Student: Which surface of this fibronectin type III domain-containing protein, from unclassified Bacteroidota, does the minibinder cover?

The target is: MSRFSLLRLTATLSLVTLLFFGASACDSSGNDEDTTPPSAPSALAGASEDGTVALEWSAPSDGDLDGYRVYRSTSSFSDAGAATRASGDGLVSGESYSDDEASNGTTYYYRVAAVDEAGNESDLSGEIQKTPFPDPPNNP

The starting binder is: SYEEYGKKVIEFVKKALKFFKNDPEKQKLIEEYLKKNLEIIKIALRKDLSPEERKKAYDQLLKLKKDFEEKLDSN

This is the structural model for those sequences.
């Protein structure tokens, strides 16, 4: 309970800070926000493993990427709102991700978005579908 | 042992066919995988195998597993 109250206090302190910036906003620089999202990742591919789908993709040619978000659903989807963010609250820093919370025998659909340093999210990559499934036995 | 490996392959195939009971194409891949495994295992169980022949059978099982995984995952 008190942790949420402290978070709200820090948020109001940030608002006061923004008001002070606004009060001194005689500067002309408030428009260099990078609002252009990066290009979508390409060549999304995956491998089904035991309880796991291992994903990899190609980075877009854009500079200044902060990372990626991996989206998953049990149904084909075209936008992030129809999916779960399999990568969680953080960003994936490389061009691969292992979804190790998949259920064998369930078909999953995946798409990936790039996120730049300004926080802009790209369109989603092409979709792939994978059905994880127990590994065949290792050789003798 | 190759006998134990063969038993594990059979148990795996039984599970895999259940996962894909409504997918005849994948069922065929899984059945071929079993058949090819058993053929190679039968060779590997020969008592007169040289070390080179034994390595060849082992490498064939490795390749068979890899090829099977790629085919099953590509559909």
């Amino acid at each position: 309970m008190s942790r949420f109250s402290l978070l709200r206090l820090t948020a109001t302190l940030s608002l006061v800070t923004l008001l002070f910036f606004g009060a001194s906003a005689c500067d002309s620089s408030g428009n260099d926000e990078d609002t252009t999202p990066p290009s979508a990742p390409s060549a999304l591919a995956g491998a089904s493993e035991d309880g796991t789908v291992a994903l990899e993709w190609s980075a877009p040619s854009d500079g200044d990427l902060d990372g990626y978000r991996v989206y998953r659903s049990t149904s084909s989807f075209s936008d992030a709102g129809a999916a779960t963010r399999a990568s969680g609250d953080g960003l994936v820093s490389g061009e691969s991700y292992s979804d190790d919370e998949a259920s064998n025998g369930t078909t999953y659909y995946y798409r990936v978005a790039a996120v730049d340093e300004a926080g802009n999210e790209s369109d989603l990559s092409g979709e792939i579908q994978k059905t994880p499934f127990p590994d065949p036995p290792n050789n003798p | 042992s190759y006998e134990e490996y063969g038993k594990k392959v059979i148990e795996f195939v039984k599970k895999a066919l259940k996962f894909f009971k409504n997918d005849p194409e994948k069922q065929k891949l899984i059945e071929e995988y079993l058949k090819k495994n058993l053929e190679i295992i039968k060779i590997a169980l020969r008592k007169d195998l040289s070390p080179e022949e034994r390595k060849k059978a082992y490498d064939q099982l490795l390749k068979l597993k890899k090829d099977f995984e790629e085919k099953l995952d590509s559909n």

Tutor: Mainly the target's proline-rich tail, from Phe133 to Pro140, plus the loop at Asn104 and Gly105 and strand residues Ala47, Ser48 and Lys130. The binder meets it with its first and third helices. Every structure and outcome here is computed by a prediction model, with nothing measured in a lab.

Student: Each trial is compared with the baseline, the best design so far. What does Y33V do?

Tutor: Predicted binding is weaker, so the baseline stays. Tyr33, in the binder's second helix, only grazes target Pro136 and Pro137, yet with valine no reliable pose emerges. Such light contact doesn't explain the loss.

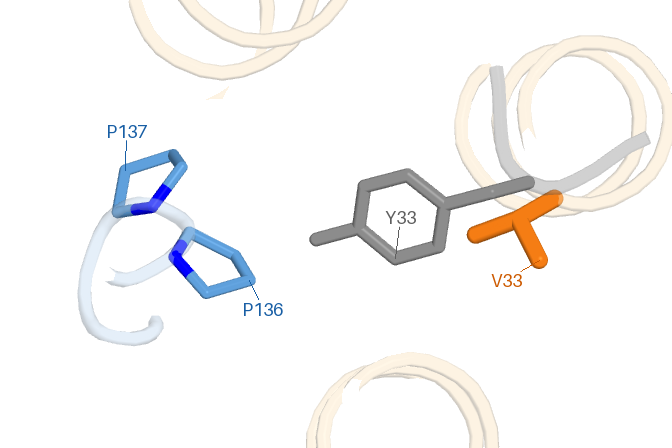
Y33V overlaid on the baseline pose near Pro136 and Pro137, with the old side chain gray, the new one orange and target residues blue. Only one of the repeated predictions is pictured each time, with dashes for its possible hydrogen bonds; the text counts only contacts that most of the models share.

Student: What about E69K, in the third helix?

Tutor: It is predicted to improve binding and becomes the baseline. Glu69 lies against target Pro136 with its negative charge close to Asp135. Lysine keeps the proline contact and probably relieves that repulsion. Binder Lys65 also gains a hydrogen bond to the Pro137 backbone.

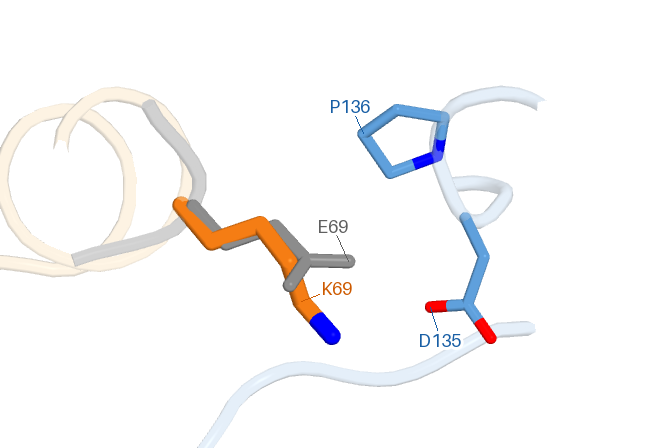
E69K beside target Asp135 and Pro136.

Student: And F12S+R46N together?

Tutor: Predicted binding is much weaker, and the pair is dropped. Phe12, in the first helix, covers target Asp135, Pro136 and Pro137, while the binder's loop residue Arg46 has no lasting contact. The variant has no trustworthy pose. Losing the ring is the likelier cause, though this trial cannot separate the changes.

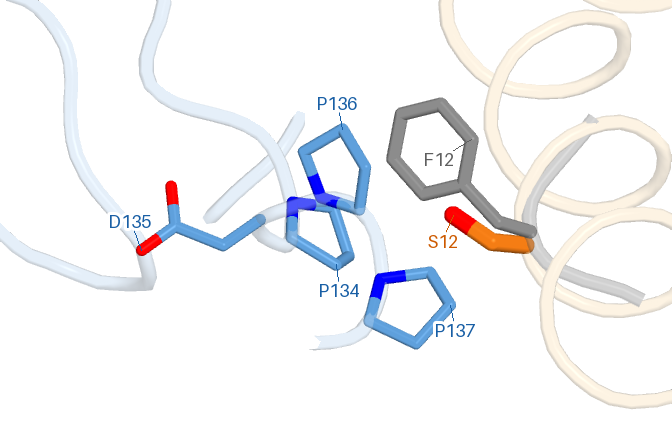
F12S near target Pro134 through Pro137.

Student: How does A16L fare?

Tutor: It brings a large predicted gain and joins the baseline. Ala16, in the first helix, makes no steady contact, whereas leucine reaches target Pro134, which Phe12 now touches too. Filling that nonpolar space seems to outweigh losing Lys65's hydrogen bonds and Phe68's packing against Pro136.

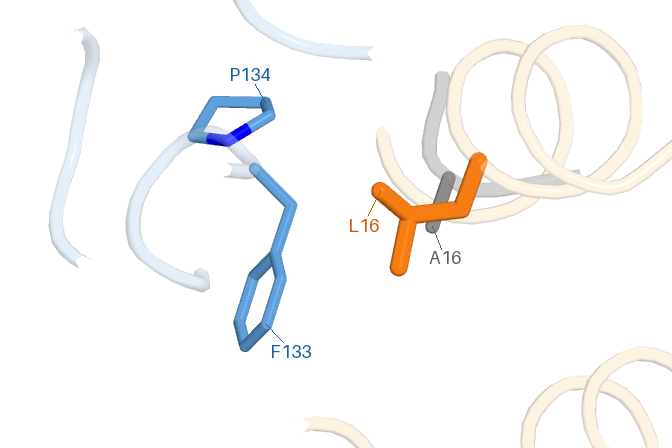
A16L beside target Phe133 and Pro134.

Student: What happens with F68L?

Tutor: Predicted binding is about the same, so it isn't kept. By now Phe68, in the third helix, only brushes target Pro136, so leucine probably gives up little by losing touch. Lys65 regains its hydrogen bond to Asn138.

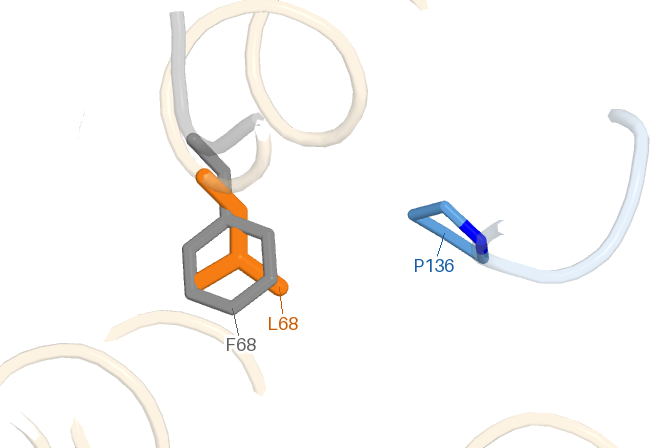
F68L near target Pro136.

Student: And F19E, in the first helix?

Tutor: This is predicted to impair binding severely and is discarded. Phe19 rests on target Asn104, Gly105 and Pro134, spanning the loop and tail. Glutamate merely skims Gly105 and Thr107, and the binder sits differently. A charged group seems a poor substitute for that broad nonpolar face.

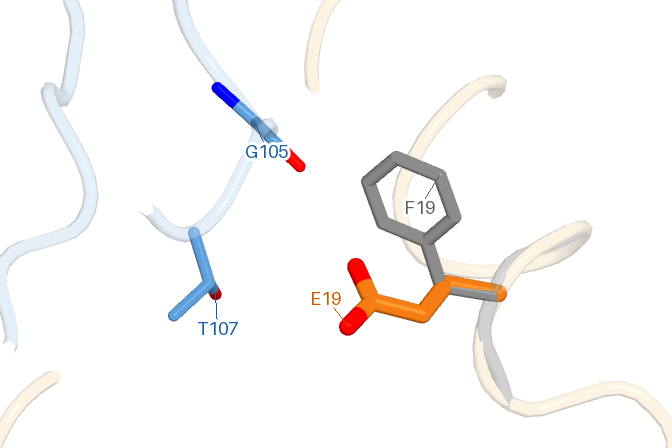
F19E near target Gly105 and Thr107, with the old binder overlaid on the new pose.

Student: What does L61G do in the third helix?

Tutor: The prediction hardly moves, and the baseline holds. Leu61 touches target Pro140, while glycine just grazes Asn139. Binder Tyr5 and Lys65 gain hydrogen bonds to Asn139 and Asn138, so either these compensate or the leucine contributes little.

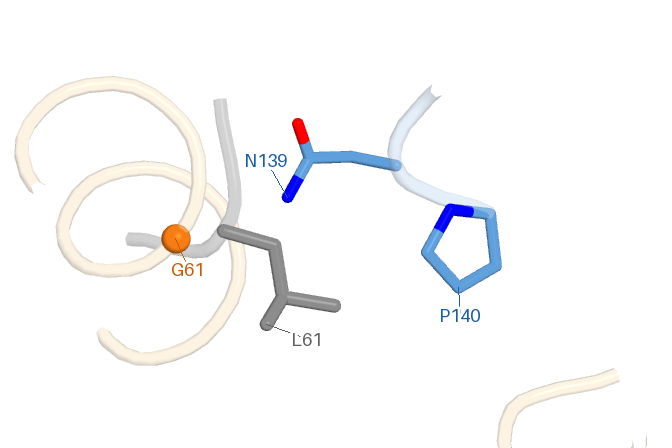
L61G beside target Asn139 and Pro140.

Student: How about D73E?

Tutor: Predicted binding becomes far weaker, so aspartate stays. At the end of the third helix, Asp73 nestles against target Ala47, Ser48 and Phe133. Glutamate keeps that packing and the hydrogen bonds involving backbone, but loses the bond to Ser48's side chain and the salt bridge with Lys130. The charge is identical, so the extra length probably fits badly.

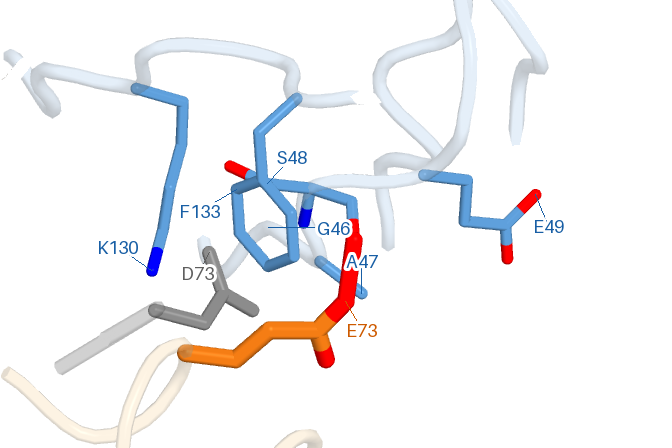
D73E among target Ala47, Ser48, Lys130 and Phe133.

Student: And L61S?

Tutor: Predicted binding is essentially unchanged, and the baseline stands. Serine trades leucine's contact with target Pro140 for a hydrogen bond to Asn139. Together with the glycine result, this suggests the position needs no bulky side chain.

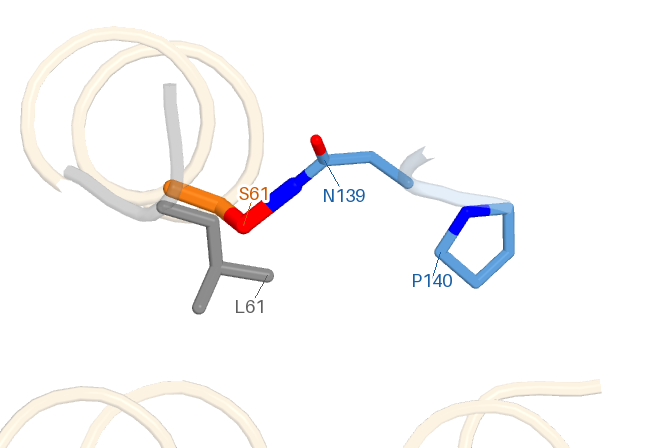
L61S beside target Asn139 and Pro140.

Student: What comes of K15I+D73S?

Tutor: Predicted binding is stronger, and both changes enter the baseline. In the first helix, Lys15 brushes target Pro134, while isoleucine has no regular contact. Ser73 gives up the salt bridge and the bond to Ser48's side chain, but gains a backbone-to-backbone hydrogen bond with Ser48 and keeps its backbone bond to Lys130. Binder Ser74 also bonds to Lys130, and Leu16 meets Phe133. A small residue may let the helix end settle against the strand, but neither change is tested alone.

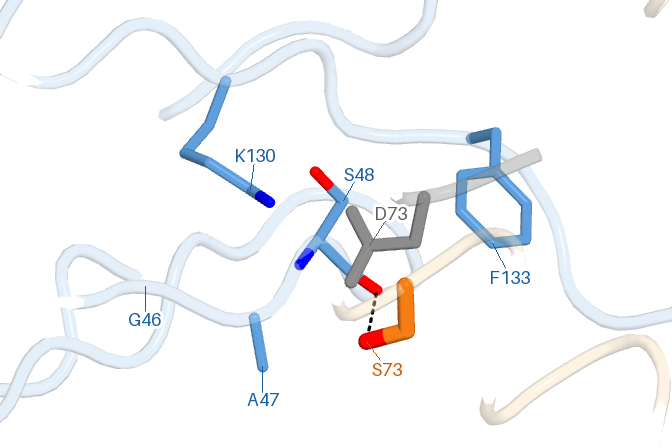
D73S among target Ala47, Ser48, Lys130 and Phe133.

Student: What does Y2W do, at the start of the first helix?

Tutor: It weakens predicted binding sharply and isn't adopted. Tyr2 sits against target Pro140. Tryptophan touches Pro137 as well, but the pose changes, so the larger ring may be accommodated only by disturbing the overall fit.

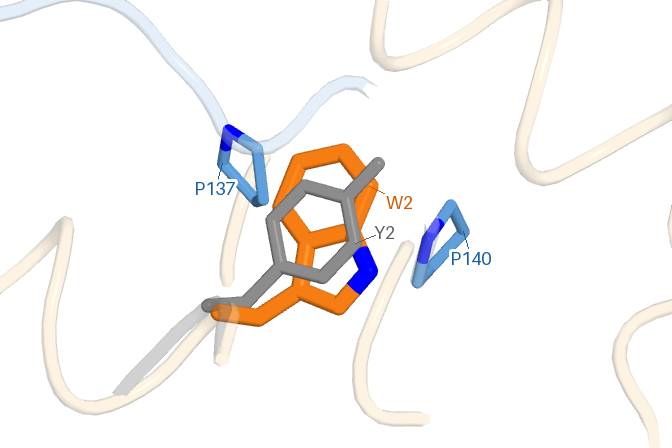
Y2W near target Pro137 and Pro140, with the old binder overlaid on the new pose.

Student: And F12M?

Tutor: Predicted binding is weaker, so phenylalanine remains. Methionine still touches target Pro136 and Pro137, and exchanges Asp135 for Pro134. Binder Lys69 loses Pro136, though other contacts appear. Aromatic rings stack well on prolines, which a flexible chain probably imitates only partly.

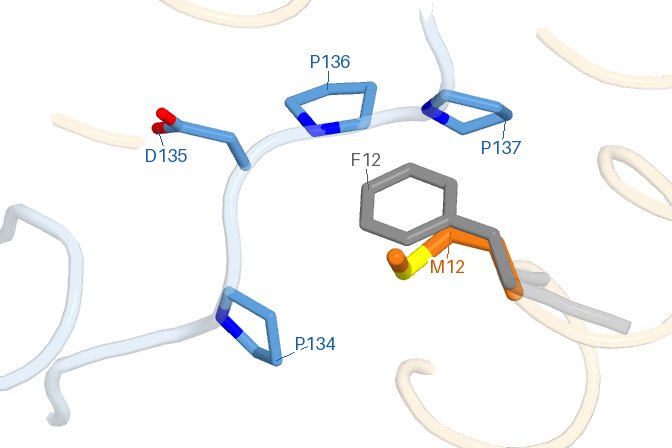
F12M along target Pro134 through Pro137.

Student: How does L72I turn out, in the third helix?

Tutor: The change is predicted to impair binding and is set aside. Both side chains contact target Phe133, and binder Phe19 and Phe20 now reach it too, so the contacts don't account for the drop. Isoleucine's branching near the backbone may suit this helix less well.

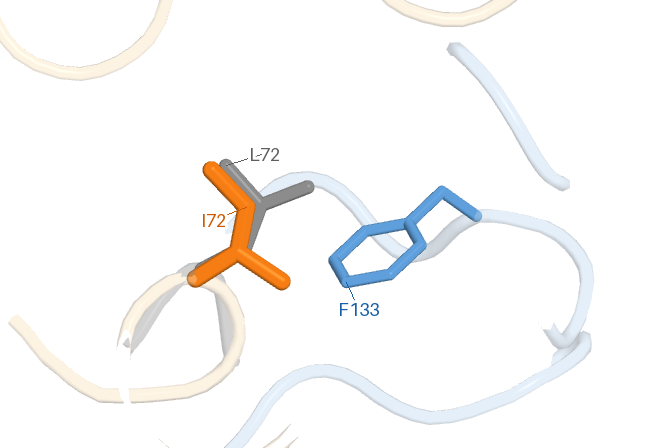
L72I beside target Phe133.

Student: What about F12K?

Tutor: Predicted binding falls steeply, leaving the baseline as it is. The ring's contacts with target Asp135, Pro136 and Pro137 give way to no dependable pose. Lysine could in principle pair with Asp135, but this site appears to need a nonpolar surface against the prolines.

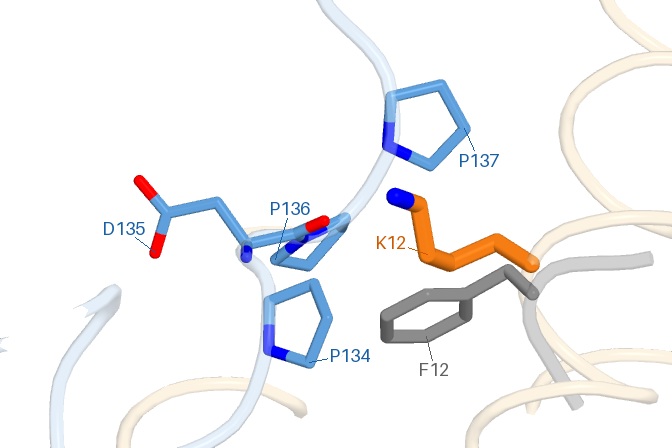
F12K near target Pro134 through Pro137.

Student: And K69N?

Tutor: It makes no real difference to predicted binding, so lysine stays. In this baseline Lys69 forms a salt bridge with target Asp135. Asparagine loses that but still touches Pro136. This suggests the earlier gain comes more from removing a negative charge than from adding a positive one.

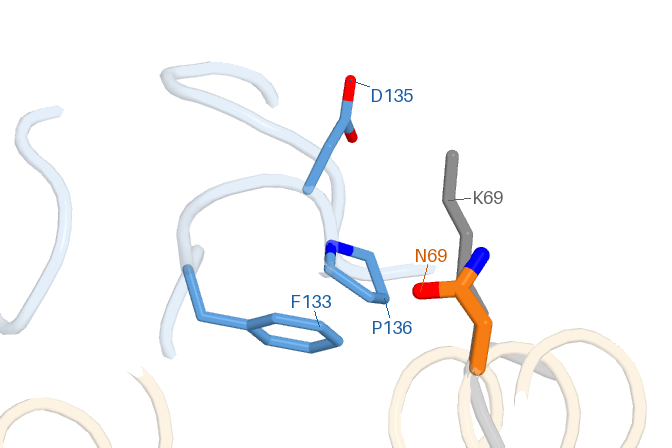
K69N near target Phe133, Asp135 and Pro136.

Student: What does K8Q do in the first helix?

Tutor: Predicted binding holds level, and the change isn't carried forward. Glutamine lies against target Pro137 just as lysine does, though Tyr5 loses its hydrogen bond to Asn139. The contact apparently doesn't depend on charge.

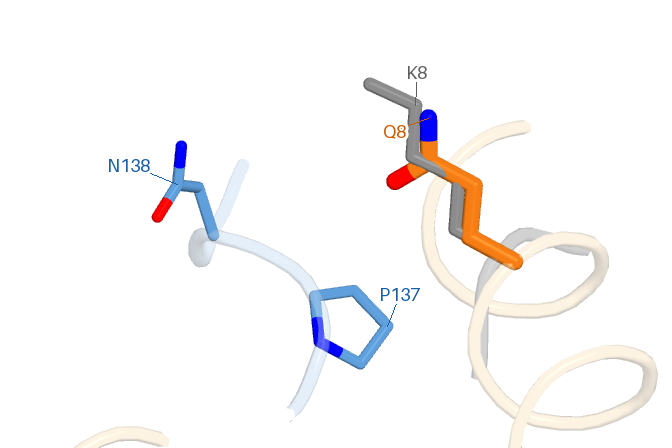
K8Q beside target Pro137 and Asn138.

Student: And S73Y?

Tutor: Much weaker binding is predicted, so serine is retained. Ser73 hydrogen-bonds with target Ser48 and Lys130 and touches Phe133, whereas tyrosine yields no credible pose. As with glutamate, the side chain is probably too large for this spot.

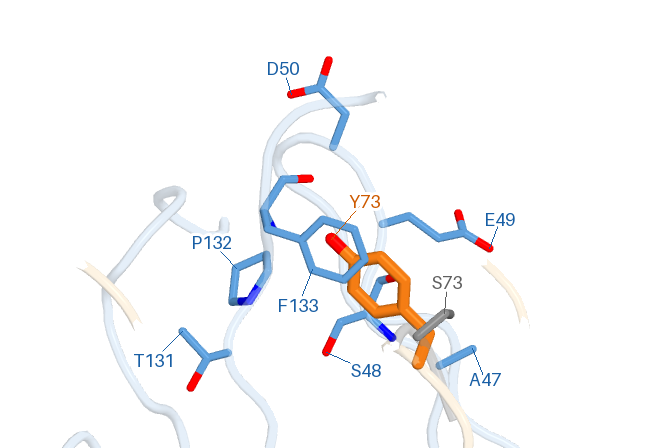
S73Y overlaid on the baseline pose near target Ala47, Ser48 and Phe133.

Student: What about F12S+L72I?

Tutor: The pair is predicted to impair binding greatly and is rejected. Phe12 normally covers target Asp135 through Pro137, and Leu72 meets Phe133, but this variant cannot be placed with confidence. L72I alone does less harm, which suggests that losing the ring adds to the damage.

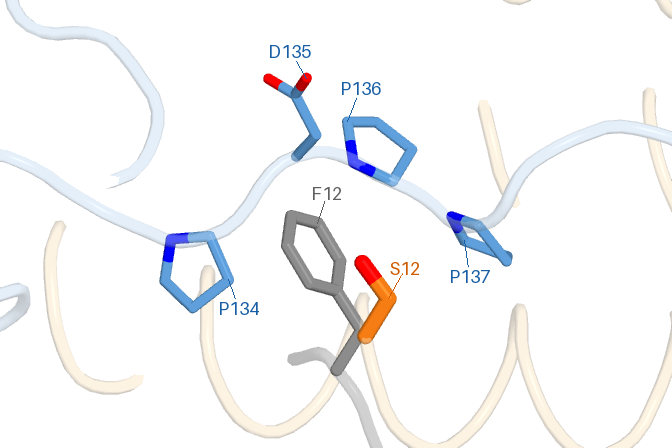
F12S near target Pro134 through Pro137.

Student: Which design comes out best overall?

Tutor: The one carrying K15I+A16L+E69K+D73S. Its predicted binding is far stronger than the starting design's, and its interface is modelled with confidence.

Its sequence is: SYEEYGKKVIEFVKILLKFFKNDPEKQKLIEEYLKKNLEIIKIALRKDLSPEERKKAYDQLLKLKKDFKEKLSSN

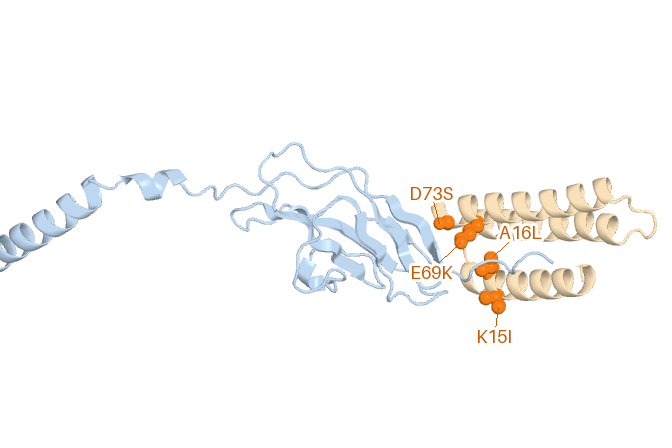
The final complex, with the target pale blue, the binder pale orange and side chains that differ from the start as orange spheres.

Student: So what does this target want from a binder?

Tutor: The predictions favor aromatic and nonpolar side chains along the target's tail. On the binder, that means Phe12 over Pro136 and Pro137, Phe19 spanning Pro134 and the nearby loop, Leu16 and Leu72 by Phe133, and Tyr2 at Pro140. They favor a positive or neutral residue at binder position 69, near Asp135, and a small one at 73, where backbone hydrogen bonds reach Ser48 and Lys130. Binder positions 8, 61 and 68 tolerate the substitutions tried.

They disfavor replacing the rings at 12 and 19 with polar or charged groups, placing a negative charge beside Asp135, and adding bulk at 2 or 73. Even methionine at 12, isoleucine at 72 and valine in place of the lightly contacting Tyr33 weaken predicted binding.